# Reading an antibody interface on a bacterial cupin

A loop tyrosine, able both to hydrogen-bond and to offer a flat aromatic face, marks this site on a bacterial cupin domain-containing protein. The binder is an antibody Fv, with residues numbered sequentially along each chain. All structures and binding effects here come from computation rather than experiment.

Target: MPETAKTLLVDYYLTNRDTASARVFRVYKPTPPHYHATCDEYLYVFSGRGTFWMNSPESQFEFGPGRLLFFERGTVHAIPEILESPLIFLSIDTPRRHPKDIIFVNPGDGTPESFIQAHN

Starting binder: VH: QVQLQESGPGLVKPSETLSLTCTVSGGSMDGYWWSWIRQPPGKGLEWIGYILPFGFAVYNPSLKSRVTISVDTAKNQFSLNLNSVTAADTAVYYCARQPPGYDDDGYNRRDFDVWGQGTPVTVSS VL: DIVMTQSPLSLPVTPGEPASMSCRSSQSLVGKDGDNLLDWYLQKPGQSPQLLIYLASNRASGVSDRFSGSGSGTNFTLKISRVEAEDVGVYYCMQSYKTPITFGPGTKVDIK

The predicted pose of the binder on its target:
């Protein structure tokens, strides 16, 4: 995992099959509200700390290593704050995660290309 | 070809709730965002809010305490409830579709590409 | 909120002549990929608005090539190369860079 990135995330695919992908990714900057249209995601916090919400910004909570997060496709979510770096997740995506499958609530917040540098 | 049609009462009494439904025909709601927009007589356009097919909604802060948008994808419909109306809520109400794109020639579109015909609503005693 | 302004608010035109109108935003509408998140609509008399231009410069399907959009950042222009009677109506710019989505006040185009 590089120390810096131009994108918000950098990920590496450990497996990539039609039915599921496994990825390790690092979050370099807070993520604005966004969702994925075609996959559900299980996120295991490998290292770091931050804040997270899904569906409602009012229901935001802190997470740290050992926490498992899950959300279905179409669920708007965000990481408003990074409290401890490096922030690294193991992700299981069902079905597989396509790198361009990122839709921002506010399109001025980014594009798939500014969001993630994918290595699959 | 997708078409949108607003329906609901054209006359609402002050302090009551304005309820409108938009019926989507000729296509699926999946993959699109669905908005309500209004236009007071002789005035410009005001975005009320949108809803995603999975139920996440965003509202104009100017209306935030009074507005609810909901979606029923099984009926291919989405709706608007605006509580506690006053004469200031008199307008033509439009429903509209946004094609959120991230694959379309690399462009990230959020325009309103399909509009309903609009339904006039008057708030009067 | 991003405030959108348009000028002129009223634009009398002569058929066959060019016409131009402008739109300004209170902050830059340039997204991370360089796209300008600015759209133009025409509302003809008695009709709902219709999309003319998206992402500042792309004509929507079925829109005459007499219409062109340009600009970047905070300043945008819509041009009609040769005005026709069917072009009468109110032209709105709109930003979708962030919520709330906001429209300009409109430029009313009328035949002299």

That tyrosine, target Tyr35, initially meets the heavy chain, while the light chain lies along target Pro107 to Thr111. Each variant makes one change to the template, the best design so far, and replaces it only by coming out ahead.

## 1. Heavy-chain Phe56Tyr

Heavy-chain Phe56, in CDR-H2, rests against target Trp53, Asn55, Val76 and Val105. What does adding a hydroxyl do?

Result: Predicted binding is improved, and Tyr56 enters the template. The ring keeps the same partners, so the contacts do not explain the gain.

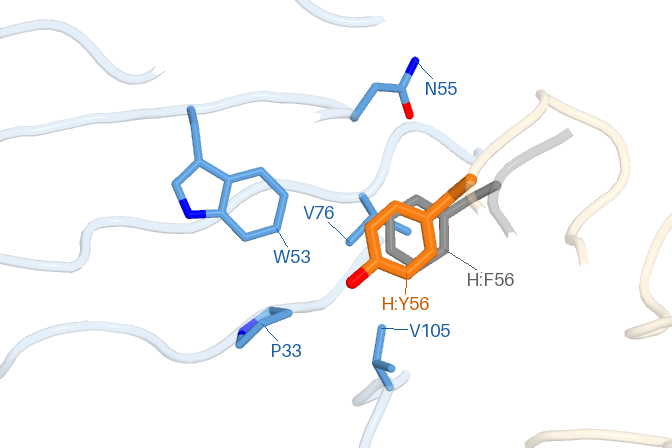
Heavy-chain Phe56Tyr near target Trp53, Asn55, Val76 and Val105, with the old side chain gray, the new one orange and target residues blue. Each close-up shows one of several predicted models, with close polar atoms joined by dashes; some don't hold up in repeat predictions, and the text doesn't count them.

## 2. Heavy-chain Tyr50Arg

Heavy-chain Tyr50, in CDR-H2, only grazes target Val105. Can arginine take its place?

Result: The variant comes out far behind in the prediction. Arginine still grazes Val105, but heavy-chain Trp33 stops packing against target Tyr35, and light-chain Asp33 leaves target Thr111. The Tyr50 ring may support neighboring binder residues.

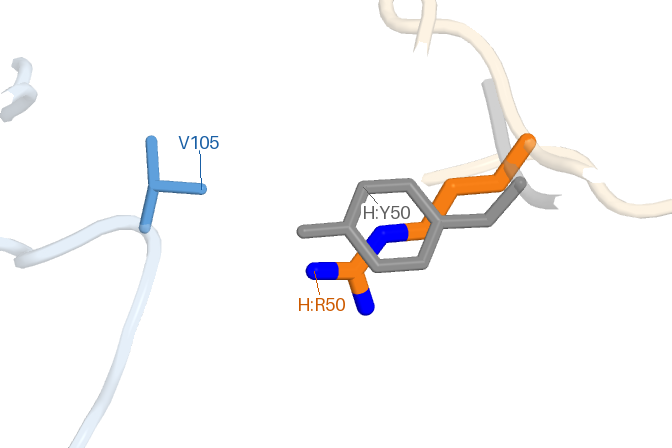
Heavy-chain Tyr50Arg beside target Val105.

## 3. Light-chain Thr99Tyr

Light-chain Thr99, in CDR-L3, brushes target Asn106. How does a large aromatic side chain fare here?

Result: This is a much poorer predicted binder. No reliable binding arrangement emerges, so crowding by the ring is only a possible explanation.

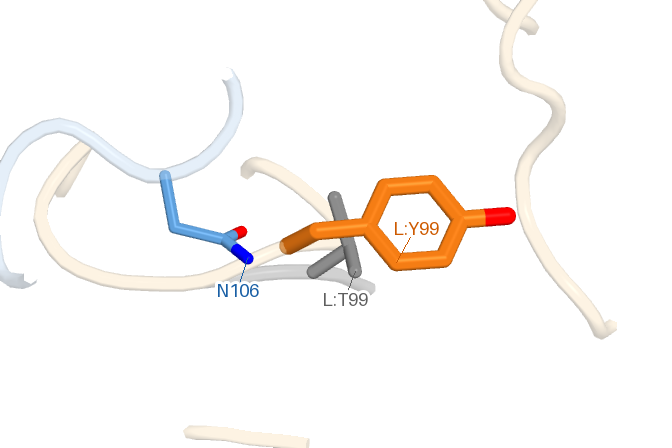
Light-chain Thr99Tyr beside target Asn106.

## 4. Heavy-chain Trp33Tyr

Heavy-chain Trp33, in CDR-H1, hydrogen-bonds to target Tyr35 and lies against both it and target Val105. What happens with a smaller aromatic residue?

Result: The change is computed to be highly unfavorable. The placement of the antibody becomes uncertain; perhaps tyrosine cannot reproduce the broad face of the indole.

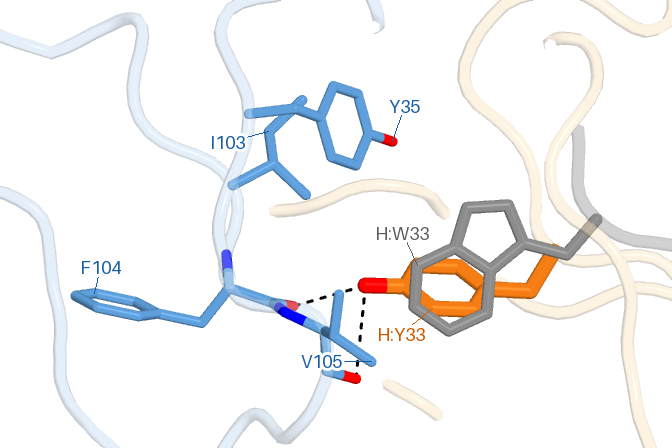
Heavy-chain Trp33Tyr near target Tyr35, Phe104 and Val105.

## 5. Light-chain Thr99Ala

Light-chain Thr99 makes only slight contact with target Asn106. What follows from trimming it to alanine?

Result: The variant comes out ahead in the prediction, and Ala99 joins Tyr56 in the template. Its backbone hydrogen-bonds to target Asn106, which light-chain Lys98 now also touches, and light-chain Tyr97 forms a backbone hydrogen bond with target Gly108. A smaller side chain probably lets the loop settle closer.

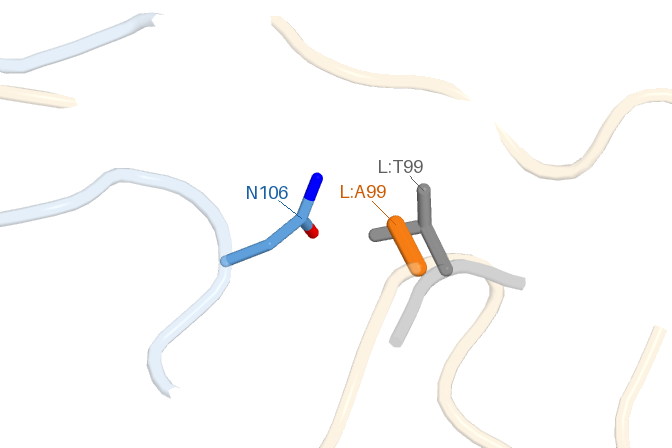
Light-chain Thr99Ala beside target Asn106.

## 6. Heavy-chain Pro100Asp

Heavy-chain Pro100, in CDR-H3, skims target Tyr35 and Ile103. What is the effect of a more flexible, acidic residue?

Result: Predicted binding is essentially unchanged, so Pro100 stays. Aspartate rests against target Ile103 and heavy-chain Tyr102 hydrogen-bonds to target Glu113, but heavy-chain Trp33 and Tyr56 lose packing with target Tyr35 and Trp53, respectively. Gains and losses may cancel.

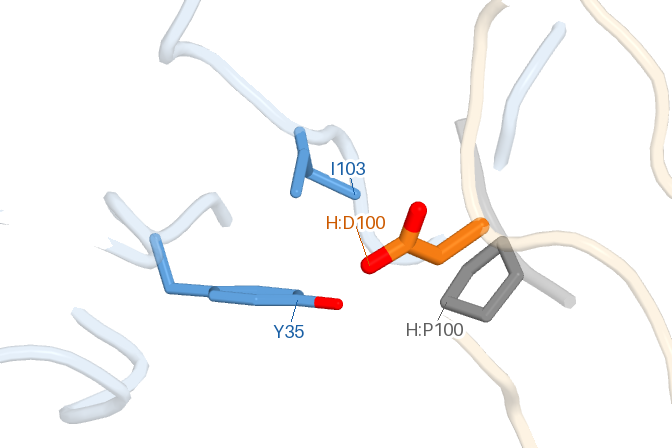
Heavy-chain Pro100Asp near target Tyr35 and Ile103.

## 7. Heavy-chain Tyr50Arg

Heavy-chain Tyr50 lies at the edge of target Val105. How does arginine fare now that the template carries light-chain Ala99?

Result: Predicted binding is sharply reduced. Arginine lightly touches target Val105 and Asn106, and heavy-chain Trp33 again loses its packing against target Tyr35, which suggests an indirect cost.

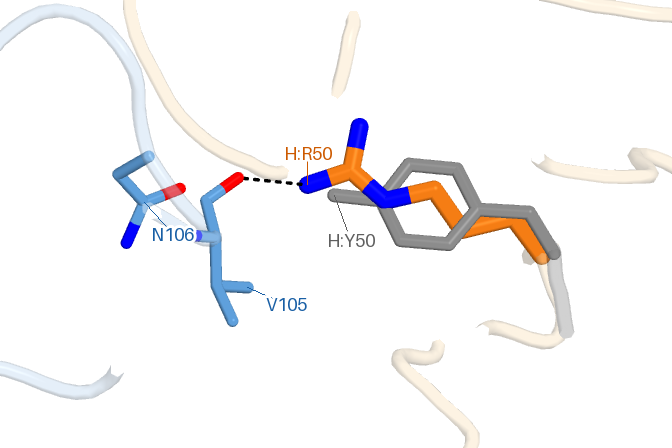
Heavy-chain Tyr50Arg near target Val105 and Asn106.

## 8. Light-chain Leu37Gly

Light-chain Leu37, in CDR-L1, sits against target Pro107. What does removing its side chain do?

Result: The variant falls far behind in the prediction. Glycine makes no lasting target contact, and light-chain Lys98 leaves target Asn106. Leucine likely supplies a nonpolar surface for the proline ring, and glycine may also loosen the loop.

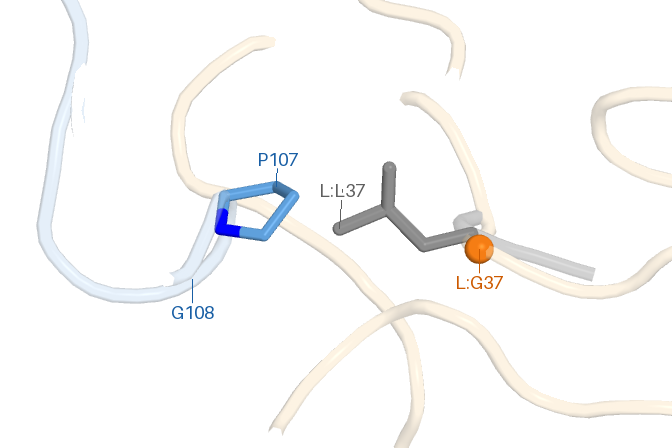
Light-chain Leu37Gly near target Pro107 and Gly108.

## 9. Heavy-chain Tyr56Phe

Heavy-chain Tyr56 contacts target Trp53, Asn55, Val76 and Val105. What happens if the present template goes back to phenylalanine?

Result: The reversal gives a poorer predicted binder, in agreement with variant 1. The ring's partners are again the same, leaving the hydroxyl's advantage unexplained.

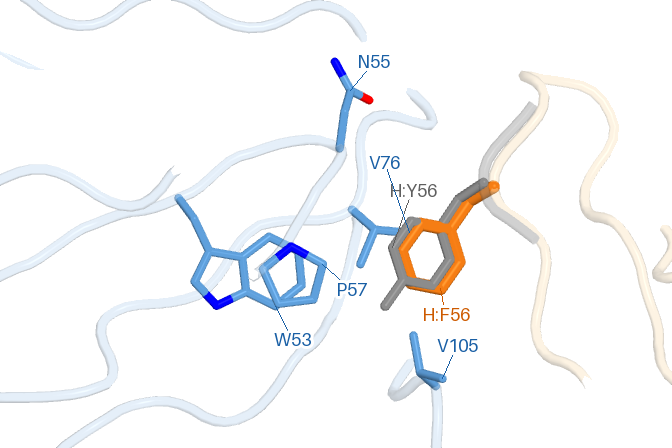
Heavy-chain Tyr56Phe near target Trp53, Asn55, Val76 and Val105.

## 10. Heavy-chain Asn108Tyr

Heavy-chain Asn108, in CDR-H3, just reaches target Pro107. How does the longer tyrosine compare?

Result: The change is computed to be unfavorable. Yet tyrosine hydrogen-bonds to the backbone of target Ile102 and Phe104 and lies against target Thr111 and Pro112. These contacts do not account for the outcome; loop strain or the cost of burying polar groups might.

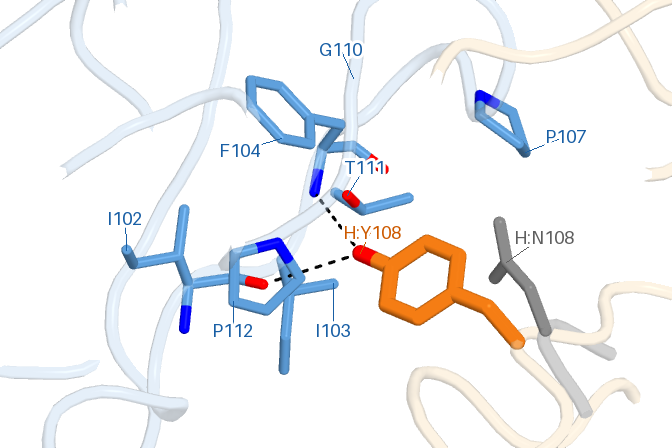
Heavy-chain Asn108Tyr near target Ile102, Phe104, Thr111 and Pro112.

## 11. Heavy-chain Arg110Lys

Heavy-chain Arg110, in CDR-H3, hydrogen-bonds to the backbone of target Phe104 and leans on target Pro107. Can lysine, also positive, stand in?

Result: Predicted binding stays about level, and the template keeps Arg110. Lysine retains the proline contact without the hydrogen bond. That bond may be dispensable, or offset by a new one between heavy-chain Tyr102 and target Glu113.

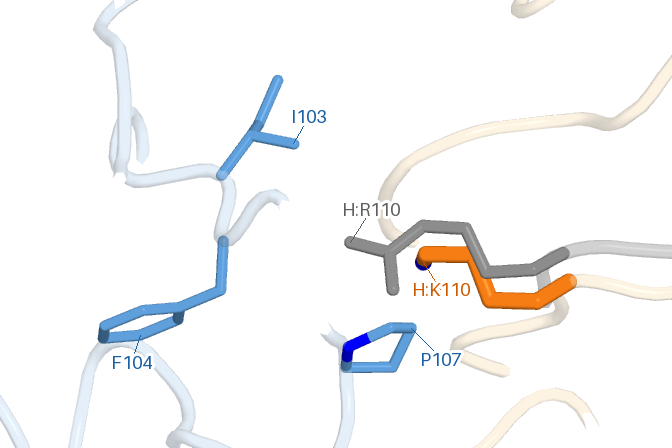
Heavy-chain Arg110Lys near target Phe104 and Pro107.

## 12. Heavy-chain Phe54Leu

Heavy-chain Phe54, in CDR-H2, lies over target Gly74. What comes of exchanging the ring for leucine?

Result: This is a better predicted binder, and Leu54 is carried forward. Leucine contacts target Glu72, Gly74 and Thr75, and its backbone hydrogen-bonds to target Asn55. Heavy-chain Tyr56 now reaches target Pro57, while light-chain Lys32 trades contact with target Asp109 for a backbone hydrogen bond to target Pro107. The smaller residue seems to let the antibody reseat.

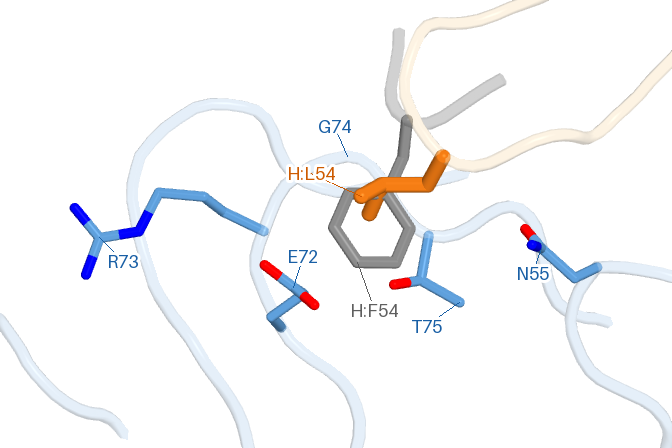
Heavy-chain Phe54Leu near target Asn55, Glu72, Gly74 and Thr75.

## 13. Heavy-chain Trp33His

Heavy-chain Trp33 hydrogen-bonds to target Tyr35 and covers it and target Val105. Can histidine, which also has a ring NH, do the same job?

Result: Predicted binding is greatly reduced. Histidine keeps the hydrogen bond but loses the packing against both residues. Taken with variant 4, this suggests that the indole's size and shape matter.

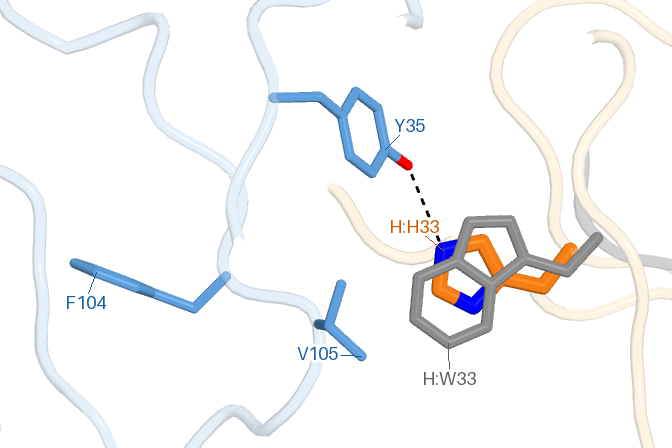
Heavy-chain Trp33His near target Tyr35, Phe104 and Val105.

## 14. Heavy-chain Tyr50Arg

Heavy-chain Tyr50 still only grazes target Val105. What does arginine do with heavy-chain Leu54 in place?

Result: The variant comes out behind in the prediction, by less than before. Arginine's own contact remains slight, and heavy-chain Trp33 once more loses its packing against target Tyr35. That recurring loss points to a supporting role for Tyr50.

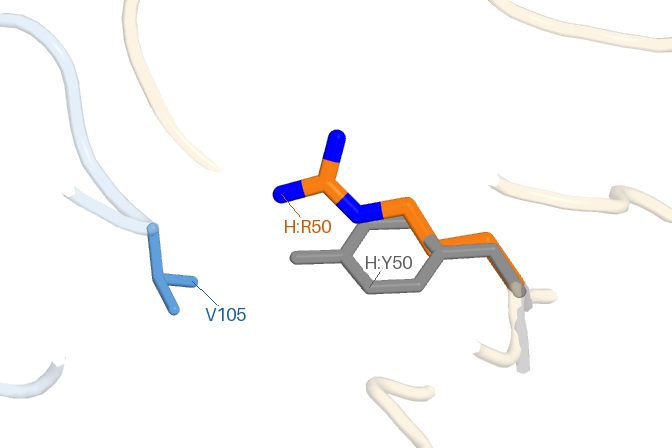
Heavy-chain Tyr50Arg beside target Val105.

## 15. Heavy-chain Leu52Ser

Heavy-chain Leu52, in CDR-H2, rests against target Tyr35. How does a small polar residue compare?

Result: The change is computed to be unfavorable. Serine makes no persistent target contact. Although heavy-chain Trp33 picks up target Val76, the tyrosine probably loses useful nonpolar cover.

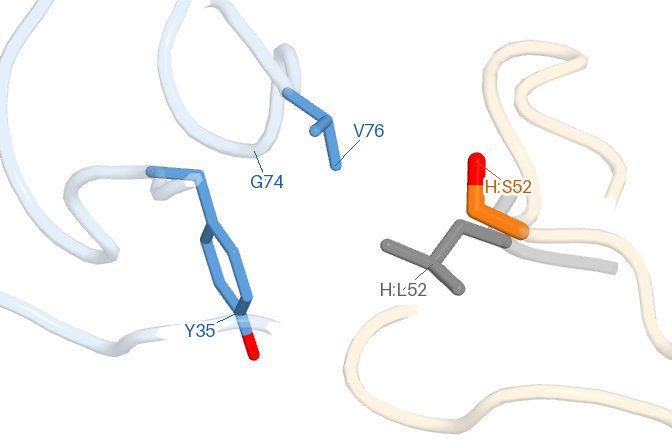
Heavy-chain Leu52Ser near target Tyr35, Gly74 and Val76.

## 16. Heavy-chain Tyr56Leu

Heavy-chain Tyr56 now spans target Trp53, Asn55, Pro57, Val76 and Val105. What happens with an aliphatic side chain?

Result: Leucine makes a far poorer predicted binder. It holds only target Val76, and the backbone hydrogen bonds of heavy-chain Leu54 and light-chain Lys32 disappear, though others form in CDR-L3. Leucine is probably too small to span this patch.

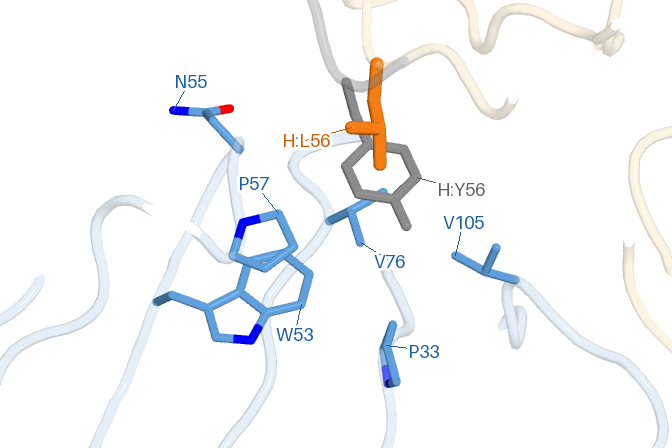
Heavy-chain Tyr56Leu near target Trp53, Asn55, Pro57, Val76 and Val105.

## 17. Heavy-chain Tyr56Ile

Heavy-chain Tyr56 covers that same patch around target Trp53. Does isoleucine, branched nearer the backbone, behave differently?

Result: It too comes out far behind in the prediction. Isoleucine merely brushes target Asn55, and the same backbone hydrogen bonds are lost. The patch appears to need a broad, flat ring.

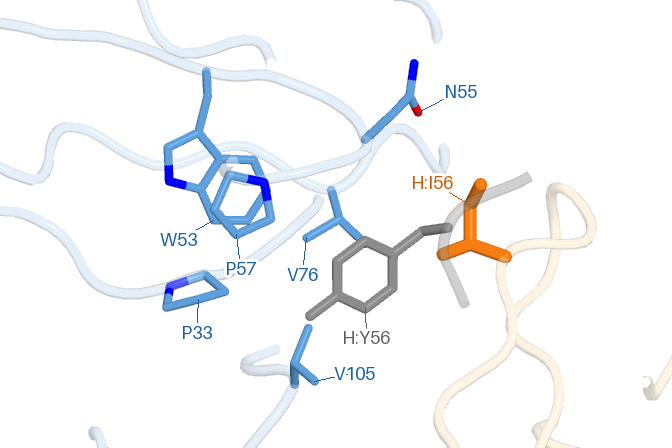
Heavy-chain Tyr56Ile near target Trp53, Asn55, Pro57, Val76 and Val105.

## What this target wants

The best design is variant 12, which combines heavy-chain Phe54Leu and Phe56Tyr with light-chain Thr99Ala. It is a far better predicted binder than the start, and its interface is modelled with confidence.

Best design: VH: QVQLQESGPGLVKPSETLSLTCTVSGGSMDGYWWSWIRQPPGKGLEWIGYILPLGYAVYNPSLKSRVTISVDTAKNQFSLNLNSVTAADTAVYYCARQPPGYDDDGYNRRDFDVWGQGTPVTVSS VL: DIVMTQSPLSLPVTPGEPASMSCRSSQSLVGKDGDNLLDWYLQKPGQSPQLLIYLASNRASGVSDRFSGSGSGTNFTLKISRVEAEDVGVYYCMQSYKAPITFGPGTKVDIK

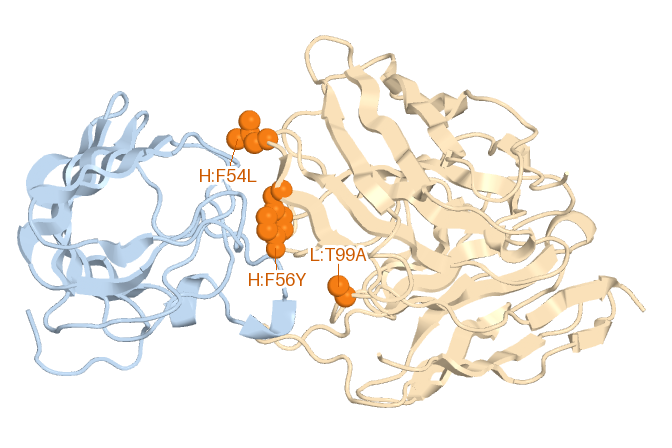
The whole final complex, with the target pale blue, the binder pale orange and side chains that differ from the start as orange spheres.

In the heavy chain, the predictions favor tryptophan at 33 and leucine at 52 against target Tyr35, with Tyr50 apparently in support. They favor an aromatic ring at 56, tyrosine over phenylalanine, across the patch of target Trp53, Val76 and Val105, and leucine over phenylalanine at 54 beside target Gly74. Heavy-chain 110 accepts arginine or lysine against target Pro107, and 100 accepts proline or aspartate.

In the light chain, they favor the nonpolar Leu37 against target Pro107 and a small residue at 99 near target Asn106.

The predictions argue against shrinking heavy-chain 33, 52 or 56 or light-chain 37, against arginine at heavy-chain 50, and against tyrosine at light-chain 99 or heavy-chain 108. Overall, they favor keeping the broad rings and nonpolar cover while trimming bulk where loops can approach more closely.